The starting design was a 94-residue helical minibinder modelled against elongation factor 1-beta from a Candidatus Woesearchaeota archaeon.

Target sequence: MAKVIMTWKVMPEDSETNLEDIKVEVKKVIEGFDGVINGEMTEEPLAFGLKFVKVSFAYDEDKGTTDDLEEELSSGDLIQSVEVLSVGRAMG

Starting design: GLTFDDVISLVKEKLSGFPDKDRKQVLDLFRFFFASAKKKAKRRKKRAKAKKKKGADDELTLIVTTLRDLANFLKGKRKEVARIFKSILAEILS

Predicted starting complex, target first:
Amino acid sequence: MAKVIMTWKVMPEDSETNLEDIKVEVKKVIEGFDGVINGEMTEEPLAFGLKFVKVSFAYDEDKGTTDDLEEELSSGDLIQSVEVLSVGRAMG
Amino acid sequence: GLTFDDVISLVKEKLSGFPDKDRKQVLDLFRFFFASAKKKAKRRKKRAKAKKKKGADDELTLIVTTLRDLANFLKGKRKEVARIFKSILAEILS
């Protein structure tokens, strides 16, 4: 079975949003999709101390796309947007 | 009317004497604050209580909110840049 390797850029709702709360929510959504997070989520600099969360994870190609997950995350109060940085396939 | 792109152009002009890296960071920050304001406005509309049938100037409201929030954020970090955004805001509200 082929795996999809997804990398997301997760932007906080605003400058006051706690990035650890974002990581908890992102982990919950990815694992609810049966995704497996690769390594650890990182905090990446944007500007003037503002940061975003970067996460890489794998999931079965048969699950379809992650569009609904991205919408679920960005519709909440913690996350302004989710951007796909890269998509790859393994065992293809 | 005044648009997001008009303000972006004005910000670029006001920052023309700054290093490229600083200009990029400030513009990225402006885009971030604008997106935040836009999403919050959208969330208020979704709650149905705050109907937004008046004002064809939702974008102007977002721009004003963005400039104000950004100037406040930068006040303790880069005072000269904060002053630029305050100046733009004052011009728009005149």

The binder lay on the target mainly through its second helix. Phe32 sat among target Met11, Pro12, Asp14, Leu50 and Gln80, while Lys39, Lys40 and Arg43 formed salt bridges with the acidic loop residues Glu13, Asp14 and Asp77. Binder Val26, Leu29, Leu74, Lys77 and Arg78 surrounded target Phe48. All structures and outcomes here were computed, and none was checked by experiment. Each candidate was compared with the parent sequence, the best design up to that point.

A35S/K39E was predicted to be strongly deleterious, and gave no reliable complex. Binder Ala35 had rested on target Gln80, and Lys39 had paired with Glu13 while hydrogen bonding to the backbone of Ser74, Gly76 and Ile79. Glutamate would probably repel Glu13 and could not donate those bonds, although the serine may also have contributed.

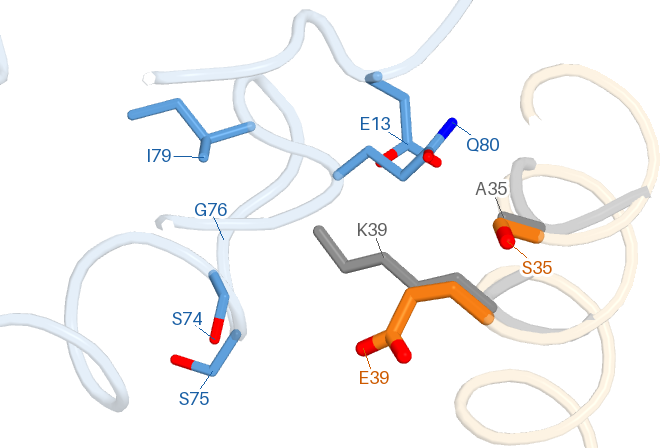
K39E/A35S laid onto the parent's pose near target Glu13, Ser74, Gly76, Ile79 and Gln80, with old side chains gray, new ones orange and target residues blue. Here and below, any dashes link polar atoms that lie close in one sampled model; some don't hold up in repeat predictions, and the text doesn't count them.

Q25H/S36H ranked far lower, again without a dependable pose. In the parent, Gln25 touched target Ala47 and Ser36 hydrogen bonded to the backbone of Glu13. An imidazole may be too bulky where a small hydroxyl approached the main chain, but the two substitutions were not separated.

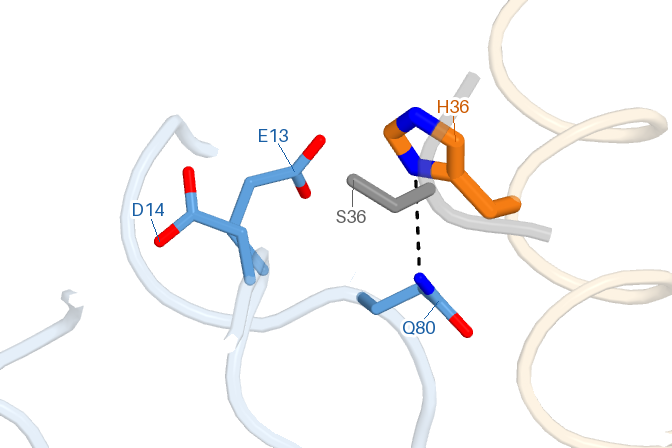
S36H beside target Glu13, Asp14 and Gln80.

F73M was far inferior by the score, and the binder could no longer be placed with confidence. Phe73, in the third helix, had lain against target Ser15. Methionine is also hydrophobic, so the result suggested that the flat, rigid ring mattered, either at the interface or in supporting the binder's fold.

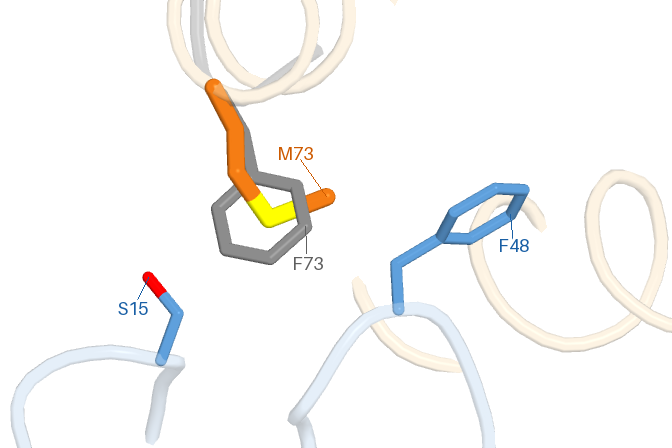
F73M laid onto the parent's pose near target Ser15 and Phe48.

F73S/R78L likewise ranked far lower and left the binding mode unresolved. It removed the ring next to target Ser15 and replaced a loop arginine that leaned on target Phe48. Losing the ring may have been enough, as with methionine, so little could be inferred about Leu78.

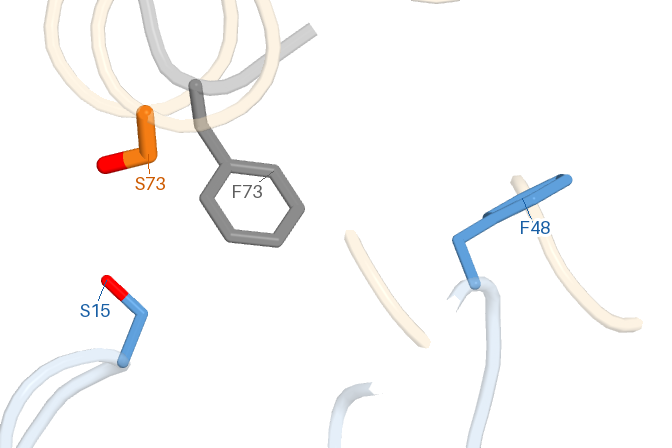
F73S near target Ser15 and Phe48.

I84V was predicted to be neutral. Neither side chain, in the binder's fourth helix, made lasting contact with the target. Binder Arg43 gained some packing against target Asp77, but this brought no clear benefit, and the starting design remained the parent sequence.

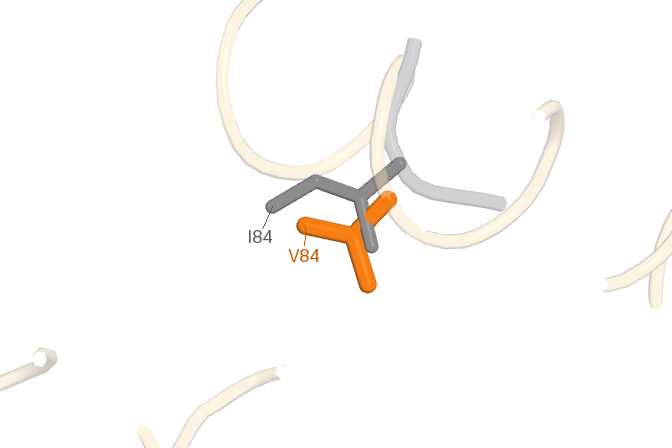
I84V, with no target residue near enough to draw.

F73Y was superior by the score. Tyrosine retained the contact with target Ser15, added packing against Phe48, and hydrogen bonded to the backbone of Phe48 and Leu50. The likely explanation was that it kept the ring while offering a hydroxyl to main-chain groups in the target's loop and adjoining strand. This candidate became the parent sequence.

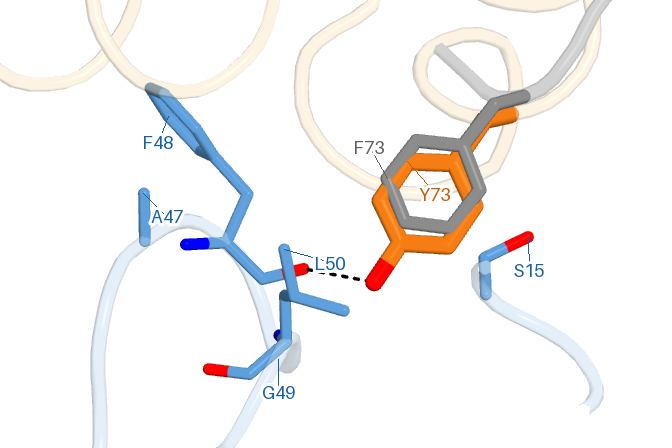
F73Y among target Ser15, Ala47, Phe48, Gly49 and Leu50.

F33Y/E59V was predicted to be deleterious. Binder Phe33 had only grazed target Ser15, and tyrosine formed a hydrogen bond to it, but binder Lys40 lost its packing against target Asp14. Position 59, in the third helix, stayed clear of the target. The new bond evidently did not offset the cost, which could have come from either substitution.

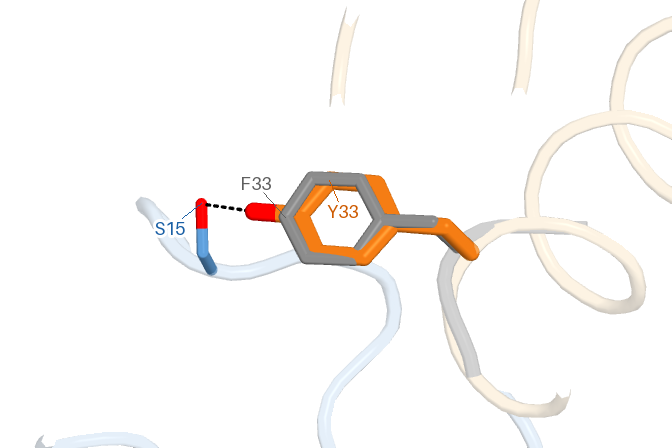
F33Y next to target Ser15.

F32M/R43N ranked far lower, with no trustworthy placement on the target. Phe32 had filled the patch around target Met11, Pro12 and Leu50, and Arg43 had formed salt bridges with Glu13 and Asp77 and a hydrogen bond to the Gly76 backbone. Methionine lacks the broad ring and asparagine lacks both reach and charge, so either change could have undone the interface.

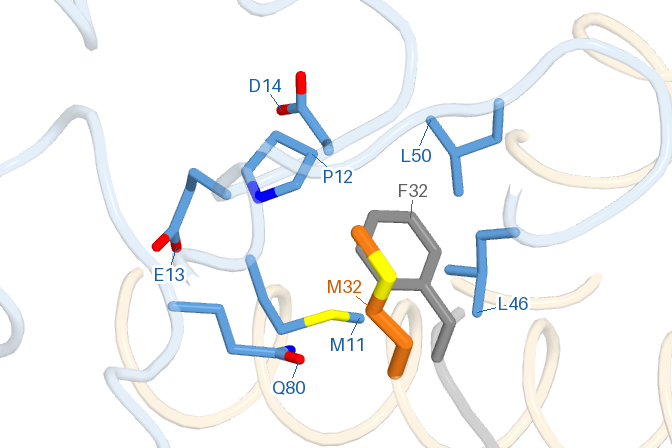
F32M facing target Met11, Pro12, Asp14, Leu46, Leu50 and Gln80.

R43K/Y73W was inferior by the score. Lys43 kept the links to target Gly76 and Asp77 but gave up the salt bridge to Glu13, perhaps because one amine spans partners less readily than a guanidinium group. Trp73 still touched target Ser15 and Phe48 but made neither of tyrosine's backbone hydrogen bonds. Binder Leu29 also lost contact with target Leu50. Preserving charge and aromaticity was thus not enough in this pair.

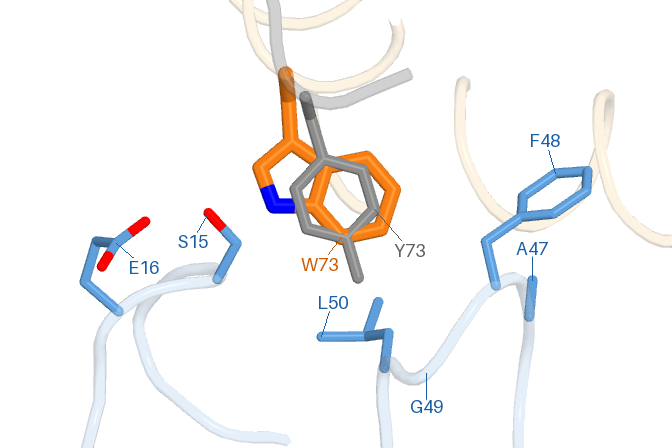
Y73W near target Ser15, Ala47, Phe48, Gly49 and Leu50.

F33I ranked lower. Isoleucine did not maintain even phenylalanine's faint contact with target Ser15, and two neighbouring contacts disappeared, binder Leu29 on target Leu50 and the packing of binder Lys40 on target Asp14. Phe33 may therefore have helped to position the second helix despite touching the target so little.

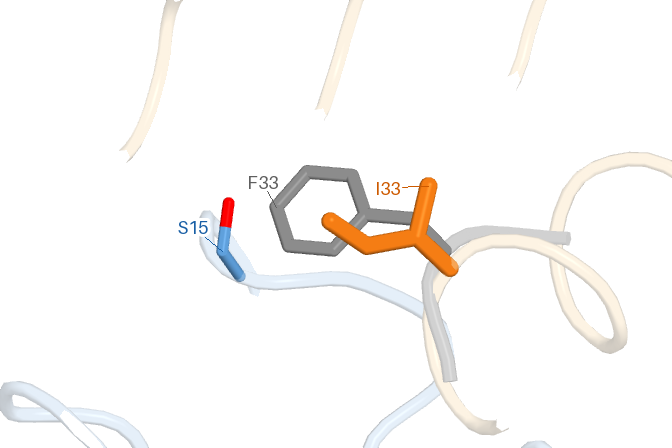
F33I next to target Ser15.

K54I/K77R left the ranking essentially unchanged. Loop position 54 had no stable contact with the target in either form. Arg77 lay against target Phe48 as the lysine had and added a hydrogen bond to its backbone, but the pair showed no net advantage and was not retained.

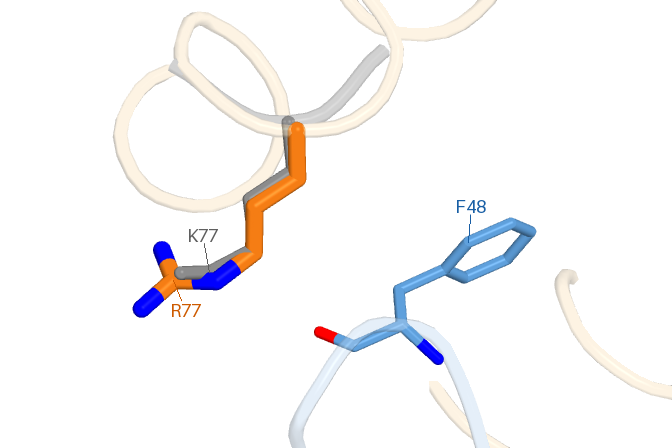
K77R beside target Phe48.

S94N was predicted to be neutral. It exchanged one small polar residue for another at the binder's C terminus, where neither engaged the target. The parent sequence still carried F73Y alone.

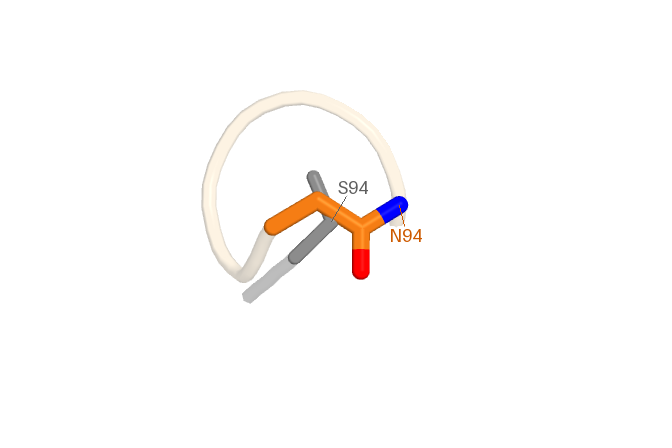
S94N, with no target residue near enough to draw.

F32Y/R78E was predicted to be strongly deleterious. Tyr32 kept the contacts of phenylalanine and added a hydrogen bond to the backbone of target Pro12, while Glu78 still touched target Phe48. Only the contact between binder Ala35 and target Gln80 was lost, which hardly explained so large a drop. Burying a hydroxyl, or reversing a charge near an acidic target, may have been costly.

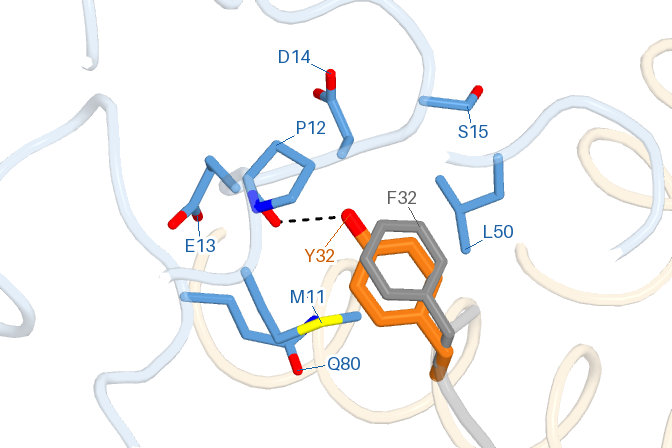
F32Y among target Met11, Pro12, Asp14, Leu50 and Gln80.

K39H/V81I ranked higher. His39 replaced the salt bridge to target Glu13 with a hydrogen bond, kept the bond to the Ser74 backbone, lost those to Gly76 and Ile79, and packed against Gln80, which binder Ala35 no longer touched. Nearby, binder Phe32, Phe33 and Lys40 gained packing on target Leu46, Ser15 and Glu13, respectively. Ile81, in the fourth helix, remained away from the target. The second helix may have seated more closely, through the compact histidine, altered packing within the binder, or both. Both substitutions joined F73Y in the parent sequence.

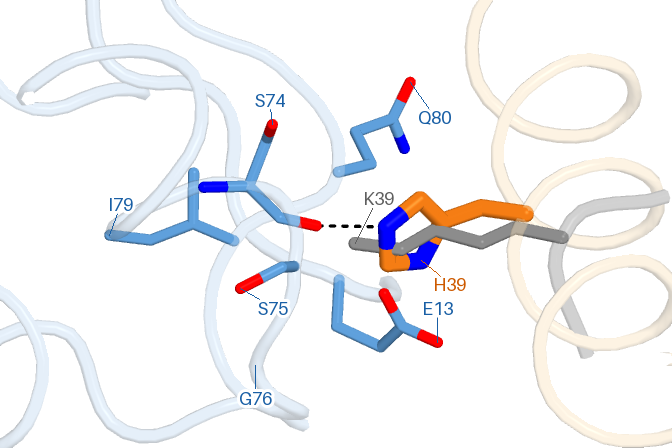
K39H near target Glu13, Ser74, Gly76, Ile79 and Gln80.

V26M was inferior by the score. Both side chains reached from the second helix to target Phe48, so the contacts offered no explanation. The longer, more flexible methionine may simply have fitted this crowded spot less well.

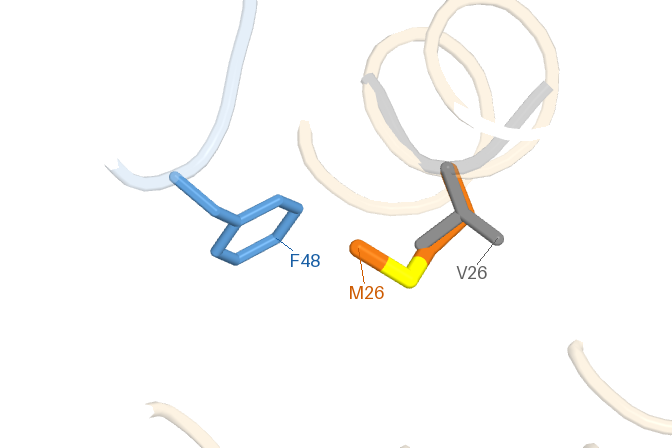
V26M against target Phe48.

D28L/F32L was predicted to be deleterious. Leu28 packed on target Leu46, which the aspartate had only brushed. Leu32 kept target Met11, Leu46 and Leu50 but lost Pro12, Asp14 and Gln80, including the backbone hydrogen bond to Gln80. Binder Leu29 and Phe33 also drew away from target Ala47 and Ser15. Leucine seemed too small to span the patch, and the new contact at position 28 did not rescue the pair.

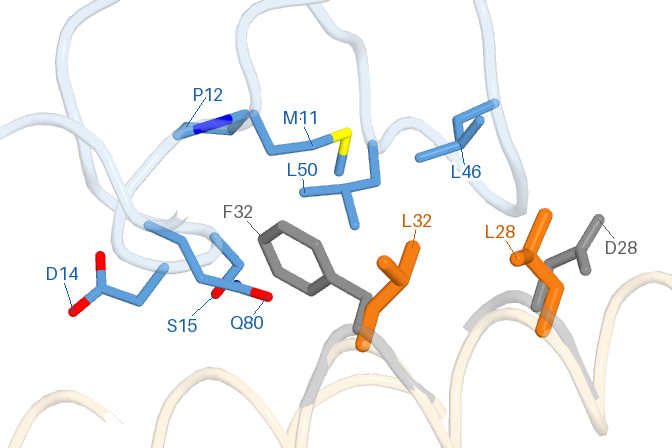
F32L/D28L near target Met11, Pro12, Asp14, Leu46, Leu50 and Gln80.

The best design overall carried K39H/F73Y/V81I. It ranked far higher than the starting design and had a confidently predicted interface.

Final design: GLTFDDVISLVKEKLSGFPDKDRKQVLDLFRFFFASAKHKAKRRKKRAKAKKKKGADDELTLIVTTLRDLANYLKGKRKEIARIFKSILAEILS

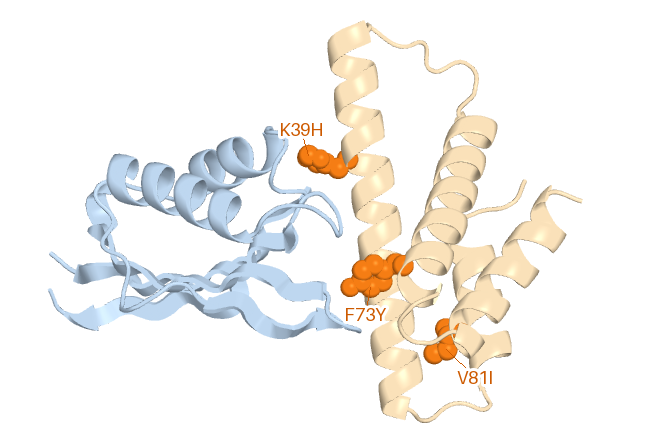
The final complex, with the target pale blue, the binder pale orange and side chains that differ from the start as orange spheres.

For this target, the predictions favored two aromatic anchors on the binder. Phe32 covered the patch from target Met11 and Pro12 to Leu46, Leu50 and Gln80, and every candidate that replaced it ranked lower, though each carried a second substitution. Tyr73 combined ring packing with hydrogen bonds to the backbone of target Phe48 and Leu50, and was the only substitution shown to help on its own. Target Phe48 was best enclosed by a compact Val26 together with Gln25, Leu74 and the long basic side chains at 77 and 78, while binder Leu29 and Phe33 appeared to support the anchors.

Toward the target's acidic loops, the predictions favored hydrogen-bond donors and positive charge: a small Ser36, His39 (tested only with Ile81), Lys40 and Arg43. They argued against non-aromatic residues at 32, 33 or 73, longer or bulkier side chains at 26 or 36, and glutamate at 39 or 78, although much of that evidence came from paired substitutions. An extra hydrogen bond did not by itself mark a better candidate, and conservative changes away from the interface, at 84 and 94, made little difference.